Biochemist: A phenylalanine in a loop, beside a leucine-rich helix, marks this site on the DUF721 domain-containing protein from Saganbacteria.

The target sequence is MTELLKNIFCDSKLLKCLNGVLLWEKVVNKKIAKHTQAVKILNKVLYVVADSSVWAQELNFLKREIIDKINKEANEILVKDIRFKVGGLD

The starting minibinder is SLEKRMKRILERQFRIVKRIVEKYIEKKGDNSLREALEDFEKLLKNGTASELLKKLLEMLAKIKEVSKELYKEIIKAMDEDFEEELENQ

Modelled complex:
Amino acid sequence: MTELLKNIFCDSKLLKCLNGVLLWEKVVNKKIAKHTQAVKILNKVLYVVADSSVWAQELNFLKREIIDKINKEANEILVKDIRFKVGGLD
Amino acid sequence: SLEKRMKRILERQFRIVKRIVEKYIEKKGDNSLREALEDFEKLLKNGTASELLKKLLEMLAKIKEVSKELYKEIIKAMDEDFEEELENQ
């Protein structure tokens, strides 16, 4: 992502939200992606639905590592926390 | 699916951008942005959500280069639409 495109993300709440949701699938492995769905970013919190309480619990222990990967990929502090909810996937 | 939902959001946002850009082209007689609109439309059928987002960013960057006023108008319209969408969910 070029520096010019990164500046575009800063100008829009919509674009930041879309970037964060897509980055979830990019930074987690395929097995995690199958059992989760990133929903939105609000106030630098990424909301993710997990399809079982076991997945939610395990990912909650891993969330600092995941946050670091997302922010490294975004080259900014896009996410400060991840909140997991157990529910059906889309 | 998430992919499908993301593509719907991106397509809706593109329609907002296209409407505003086409008015600008007509008013100023400046066709420099028409190719960018066409390039995005080509991706709508077969592009992934990630590819569409990247193309949208490239188009917005070109818009910003052409006219900061046009760019600000578009960003405002996109964010207002997005905030309305969140309220309806």
């Amino acid at each position: 992502m070029t520096e010019l495109l990164k500046n575009i993300f800063c100008d829009s709440k919509l674009l930041k939200c879309l970037n964060g949701v897509l980055l979830w699938e990019k930074v987690v492995n395929k097995k995690i992606a199958k059992h989760t769905q990133a929903v939105k970013i609000l106030n630098k919190v990424l909301y993710v639905v997990a399809d079982s309480s076991v997945w939610a619990q395990e990912l909650n222990f891993l969330k600092r590592e995941i946050i670091d990967k997302i922010n490294k990929e975004a080259n900014e502090i896009l996410v400060k926390d991840i909140r997991f909810k157990v529910g059906g996937l889309d | 699916s998430l992919e499908k939902r993301m593509k719907r959001i991106l397509e809706r946002q593109f329609r907002i951008v296209k409407r505003i850009v086409e008015k600008y082209i007509e008013k100023k007689g400046d066709n420099s942005l028409r190719e960018a609109l066409e390039d995005f439309e080509k991706l709508l059928k077969n592009g992934t959500a990630s590819e569409l987002l990247k193309k949208l960013l490239e188009m917005l960057a070109k818009i910003k280069e052409v006219s900061k006023e046009l760019y600000k108008e578009i960003i405002k319209a996109m964010d207002e639409d997005f905030e309305e969408e969140l309220e309806n969910q």

How do they meet?

Structural biologist: All structures and binding outcomes here come from computation, not measurement. Binder helices 1 and 3 cover the target's hydrophobic patch, including Phe9, Leu15, Leu18 and Leu22, while helix 4 meets its polar Asp11, Ser12 and Lys13.

Biochemist: Take each binder mutant against the running best, initially the starting design. What about Leu2 to Met, Leu57 to Asn and Met78 to Ile?

Structural biologist: Computed binding is about unchanged, so they are not kept. Position 2 shifts from target Val21 and Glu25 to Gln37 and Val39, while positions 57 and 78 both lose target Leu15. Gains and losses may cancel.

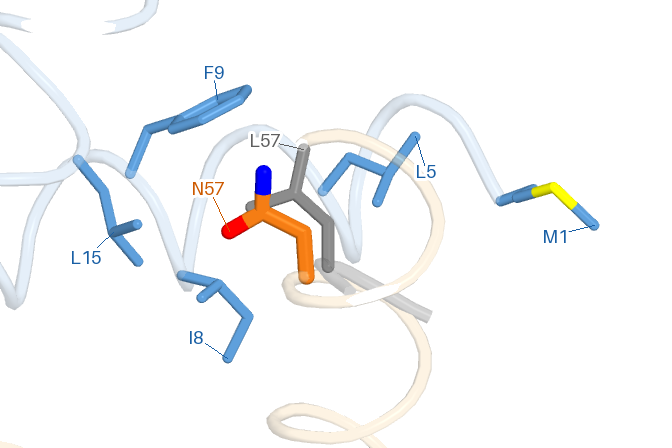
Leu57 to Asn near target Ile8, Phe9 and Leu15, with the old side chain gray, the new one orange and target residues blue. Here and below, any dashes link polar atoms that lie close in one sampled model; the text goes by what most predictions agree on, which may be fewer bonds.

Biochemist: Leu2 to Arg with Asp79 to Trp?

Structural biologist: Computed binding goes down sharply, and no reliable complex emerges. Asp79 in helix 4 hydrogen-bonds to target Ser12 and the backbone of Lys13 and Leu14. A carboxylate suits this start of a target helix, and tryptophan probably cannot substitute, though Arg2 may also hurt.

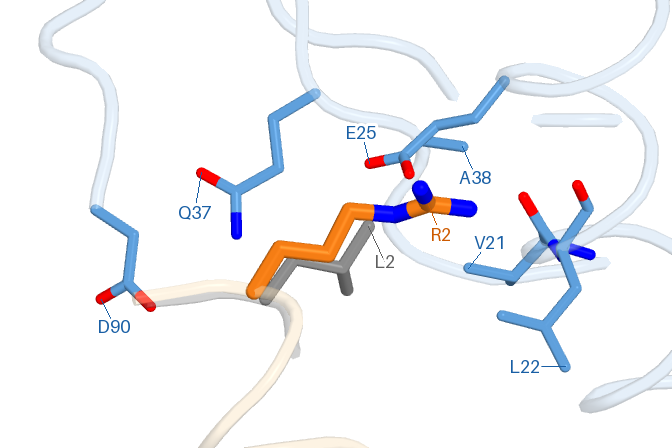
Leu2 to Arg, overlaid on the earlier pose, near target Val21 and Glu25.

Biochemist: Leu57 to Phe, Phe82 to Trp and Glu83 to Gln?

Structural biologist: This mutant comes out behind in the prediction, its placement uncertain. Larger rings may crowd target Phe9 and Leu14, and glutamine lacks the charge for Glu83's salt bridge to target Lys13.

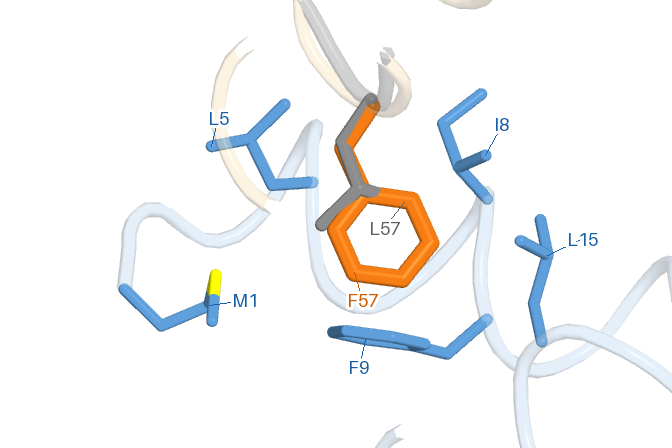
Leu57 to Phe, overlaid on the earlier pose, near target Ile8, Phe9 and Leu15.

Biochemist: How about Leu2 to Met, Phe82 to His and Glu85 to Gln?

Structural biologist: They are predicted to improve binding and become part of the running best. Flexible Met2 keeps target Val21 and Glu25 and adds Leu22 and Gln37, which may help. His82 retains only target Leu14, and position 85 has no lasting contact either way. No replacement can be credited alone.

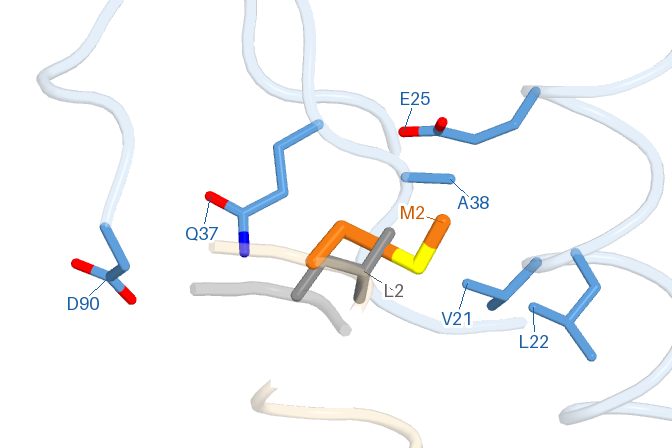
Leu2 to Met near target Val21, Leu22, Glu25 and Gln37.

Biochemist: Gln13 to Ala with Met59 to Leu?

Structural biologist: Computed binding goes up, and both carry forward. Ala13 only grazes target Leu14, where glutamine rested, and position 59 stays off the target. Binder Leu10 gains target Leu18, however, and His82 gains target Lys13 and Cys17, so the helices may settle better.

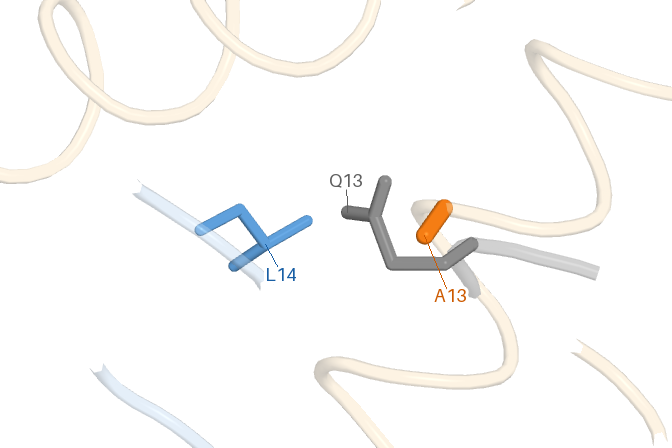
Gln13 to Ala beside target Leu14.

Biochemist: Ala13 to Pro, Ser50 to Ile and Glu83 to Asp?

Structural biologist: That set is predicted to be severely damaging. Asp83 keeps the salt bridge to target Lys13, Pro13 meets target Leu14, and position 50 loses only a faint contact, so the contacts explain little. Proline may disrupt helix 1.

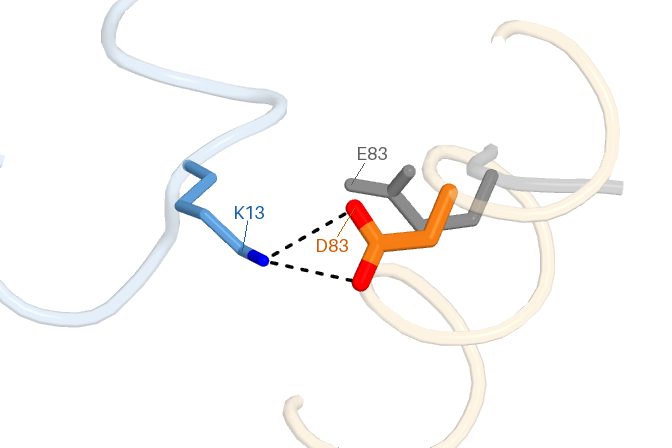
Glu83 to Asp beside target Lys13.

Biochemist: And Arg5 to Ile with Glu83 to Gln?

Structural biologist: The mutant is expected to be a weaker binder. Arg5's hydrogen bond to the backbone of target Val39 disappears, as does the salt bridge to target Lys13. Either polar loss could matter.

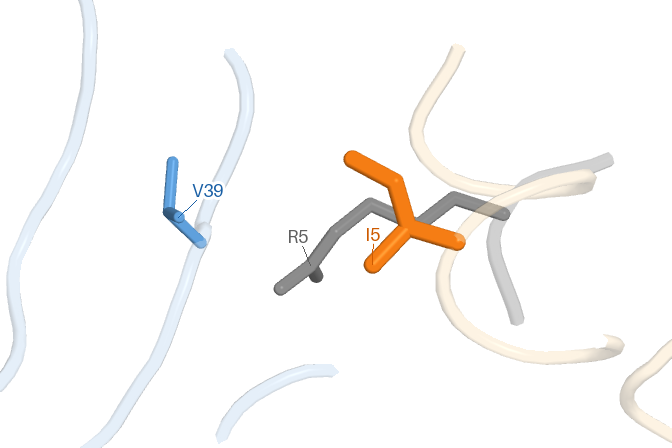
Arg5 to Ile beside target Val39.

Biochemist: Leu56 to Gly, Glu65 to Arg and Tyr71 to Ile?

Structural biologist: They are predicted to impair binding. Tyr71 lies against target Ile8 and hydrogen-bonds to target Asp11, whereas isoleucine does neither. Binder Lys64 also loses its salt bridge to that aspartate, and Arg65 merely brushes target Leu4. Glycine may additionally loosen helix 3.

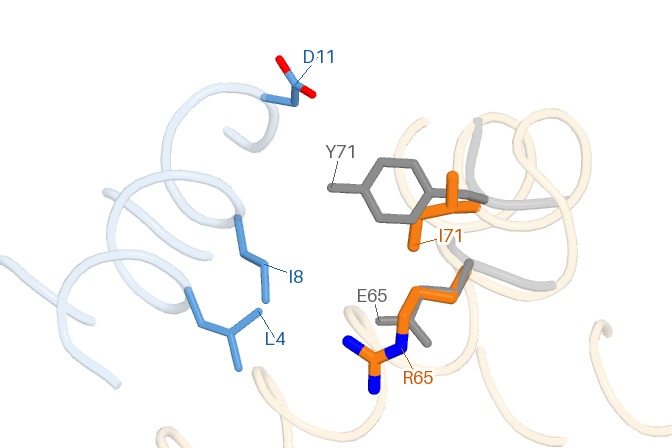
Tyr71 to Ile and Glu65 to Arg near target Leu4, Ile8 and Asp11.

Biochemist: What of Met6 to Ile with Leu57 to Asn?

Structural biologist: The pair is predicted to be tolerated, without gain, so the running best stands. Ile6 holds target Leu18 and Leu22 but releases Val21, while Asn57 keeps only target Ile8. Those lost contacts seem dispensable here.

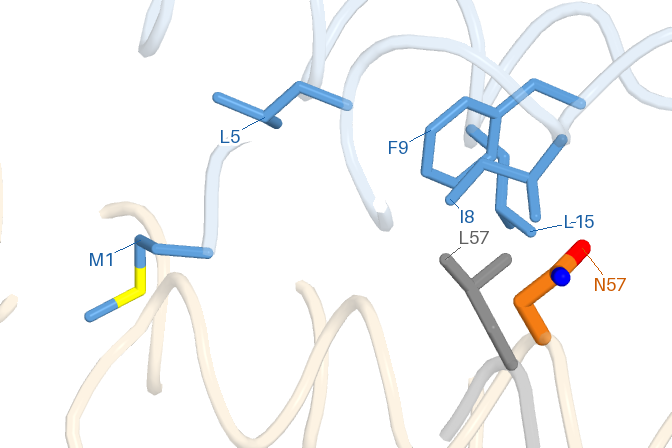
Leu57 to Asn near target Met1, Ile8, Phe9 and Leu15.

Biochemist: Arg8 to Ala, Leu57 to Asn and Met78 to Ile?

Structural biologist: This mutant comes out ahead in the prediction and becomes the running best. Asn57 trades broad hydrophobic contact for target Phe9 and a hydrogen bond to the Cys10 backbone, a natural partner for an amide. Ile78 rests on target Leu14, and Arg5 switches to a salt bridge with target Asp90. Position 8 has no stable contact before or after. Since Asn57 and Ile78 also appear in an earlier neutral mutant, the benefit probably depends on the combination.

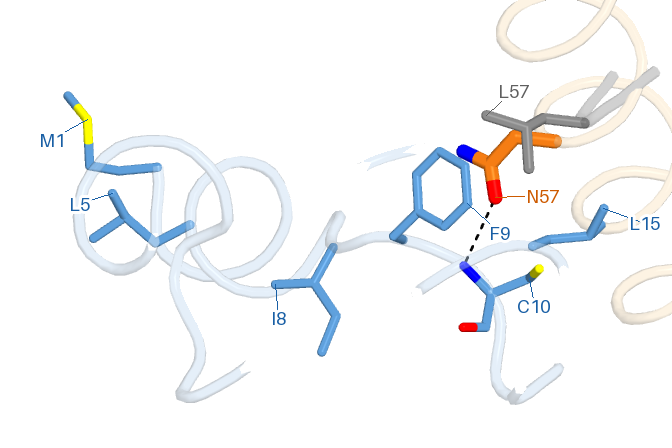
Leu57 to Asn near target Phe9 and Cys10.

Biochemist: Met2 to Ala, Ala49 to Gly and Ser50 to Thr?

Structural biologist: Computed binding goes down steeply. Ala2 keeps methionine's partners, so direct contacts hardly explain it. Gly49 loses a light touch on target Leu22 and may destabilize helix 3, where Leu53 lets go of target Phe9 and Leu15.

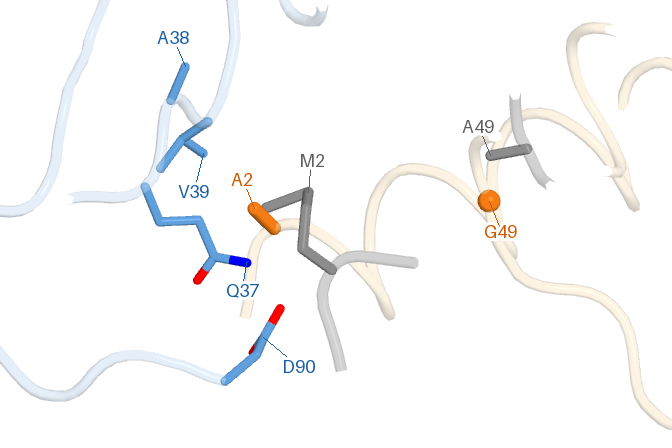
Met2 to Ala and Ala49 to Gly, with target Gln37, Val39 and Asp90.

Biochemist: Ala49 to Pro, Leu60 to Ala and Tyr71 to His?

Structural biologist: A much weaker binder is expected. His71 lacks tyrosine's hydrogen bonds to target Asp11, perhaps through shorter reach, and position 60 moves from target Cys10 to Phe9. Pro49 meets target Leu22 but may distort helix 3.

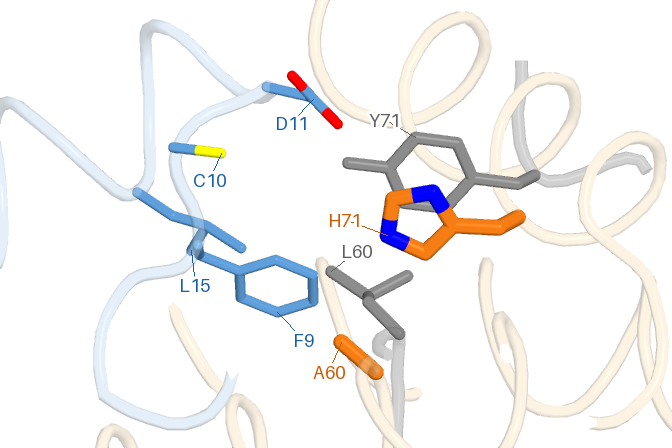
Tyr71 to His and Leu60 to Ala near target Phe9, Cys10 and Asp11.

Biochemist: Leu10 to Val, Asn57 to Trp and Tyr71 to Gln?

Structural biologist: They come out far behind in the prediction. Trp57 reaches target Leu15 and Asn19 but forfeits the hydrogen bond to Cys10. Gln71 leaves target Asp11, and shorter Val10 scarcely reaches target Leu18. The added bulk apparently cannot compensate.

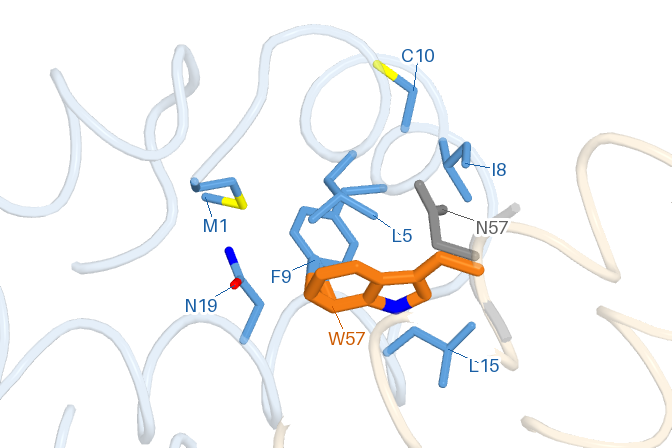
Asn57 to Trp near target Phe9, Cys10, Leu15 and Asn19.

Biochemist: What happens with Leu53 to Phe and Tyr71 to Trp?

Structural biologist: They are predicted to impair binding greatly. Phe53 loses target Phe9, and Trp71 touches target Asp11 without hydrogen-bonding. Binder Asn57 and Leu60 also lose target Cys10, suggesting that the larger rings disturb the fit against the loop.

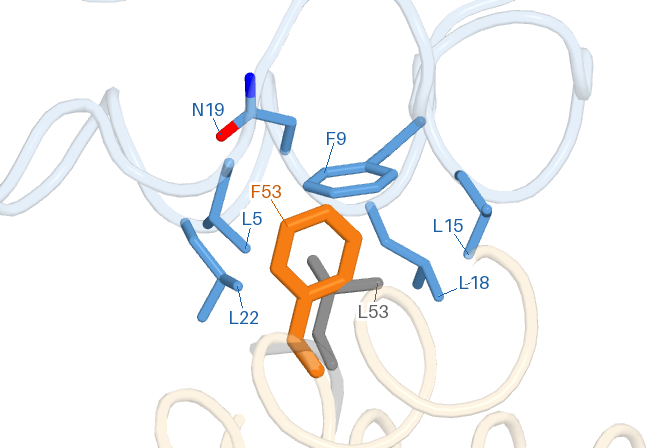
Leu53 to Phe near target Phe9, Leu15, Leu18 and Leu22.

Biochemist: Met6 to Ile with Glu26 to Ala?

Structural biologist: Computed binding stays about level, and neither is adopted. Ile6 again holds target Leu18 and Leu22, which may be all this position needs. Position 26 stays clear of the target.

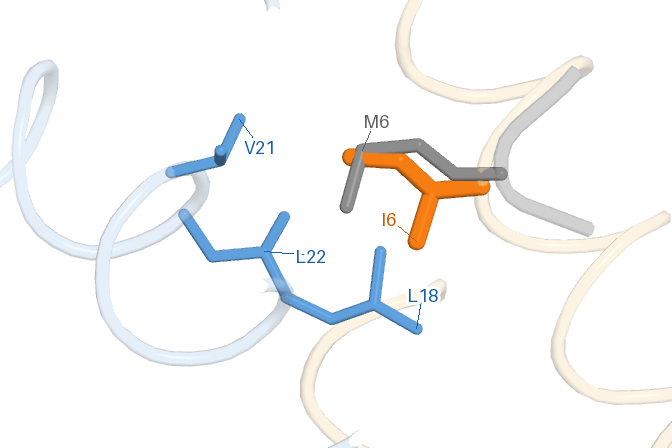
Met6 to Ile near target Leu18, Val21 and Leu22.

Biochemist: Ile75 to Ala with Asp79 to Asn?

Structural biologist: The pair is predicted to be highly damaging, leaving no dependable binding arrangement. Alanine would shrink Ile75's cover of target Asp11 and Ser12, and asparagine removes the charge facing the target helix's exposed backbone amides. Either could be responsible.

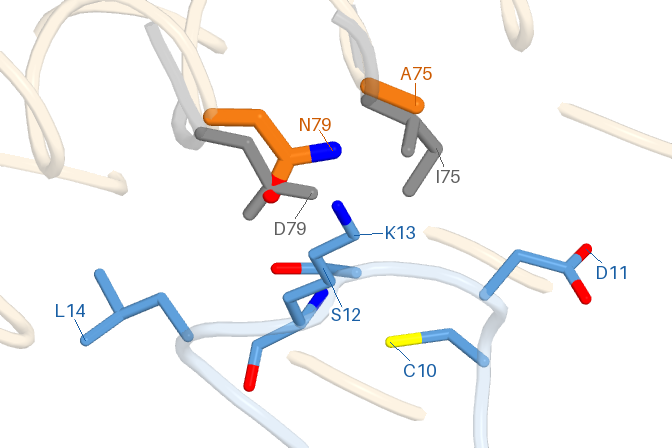
Asp79 to Asn and Ile75 to Ala, overlaid on the earlier pose, near target Asp11, Ser12, Lys13 and Leu14.

Biochemist: Arg5 to Val, Tyr71 to Phe and Ile78 to Phe?

Structural biologist: Computed binding goes far down, and the binder cannot be placed with confidence. Valine cannot form a salt bridge with target Asp90, Phe71 lacks the hydroxyl for target Asp11, and Phe78 might crowd target Leu14.

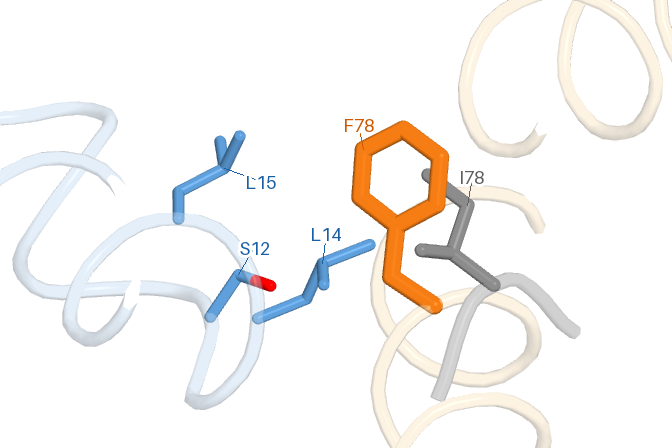
Ile78 to Phe near target Ser12, Leu14 and Leu15.

Biochemist: Met6 to Tyr with Leu10 to Phe?

Structural biologist: This is expected to be a weaker binder. Tyr6 gains a hydrogen bond to the backbone of target Ala38 but loses target Leu18, which Phe10 still touches. Binder Met2, Ile9 and Leu53 each shed packing, so the rings may displace their neighbors.

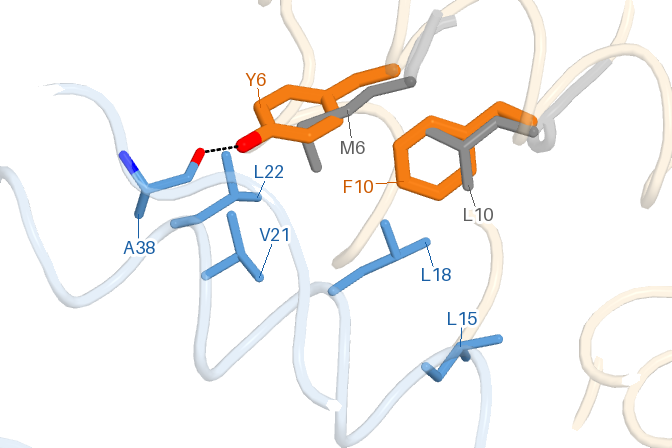
Met6 to Tyr and Leu10 to Phe near target Leu18, Val21, Leu22 and Ala38.

Biochemist: Which design is best overall?

Structural biologist: The one carrying Met2, Ala8, Ala13, Asn57, Leu59, Ile78, His82 and Gln85 comes out far ahead of the start in the prediction.

Its sequence is SMEKRMKAILERAFRIVKRIVEKYIEKKGDNSLREALEDFEKLLKNGTASELLKKLNELLAKIKEVSKELYKEIIKAIDEDHEEQLENQ

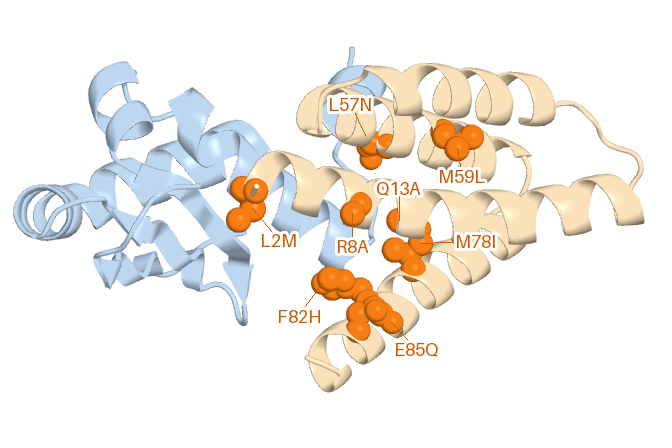
The final complex, with the target pale blue, the binder pale orange and side chains that differ from the start as orange spheres.

Biochemist: So what does this target want from a binder?

Structural biologist: The predictions favor medium-sized, nonaromatic hydrophobic side chains against its leucine-rich helix: binder Ile9, Leu10, Leu53, Leu56, Ile78, and Met or Ile at position 6. Along the target loop, they favor precise polar partners: Asn57 for the backbone of target Cys10, Lys64 and Tyr71 for target Asp11, and Asp79 for target Ser12 and the helix start, with Ile75 packed alongside. Binder Met2 covers the target strand, and Arg5 pairs with target Asp90.

They disfavor bulkier rings in the hydrophobic patch, proline or glycine in the helices, and replacing Tyr71 or Asp79, although each warning rests on mutants with several replacements at once.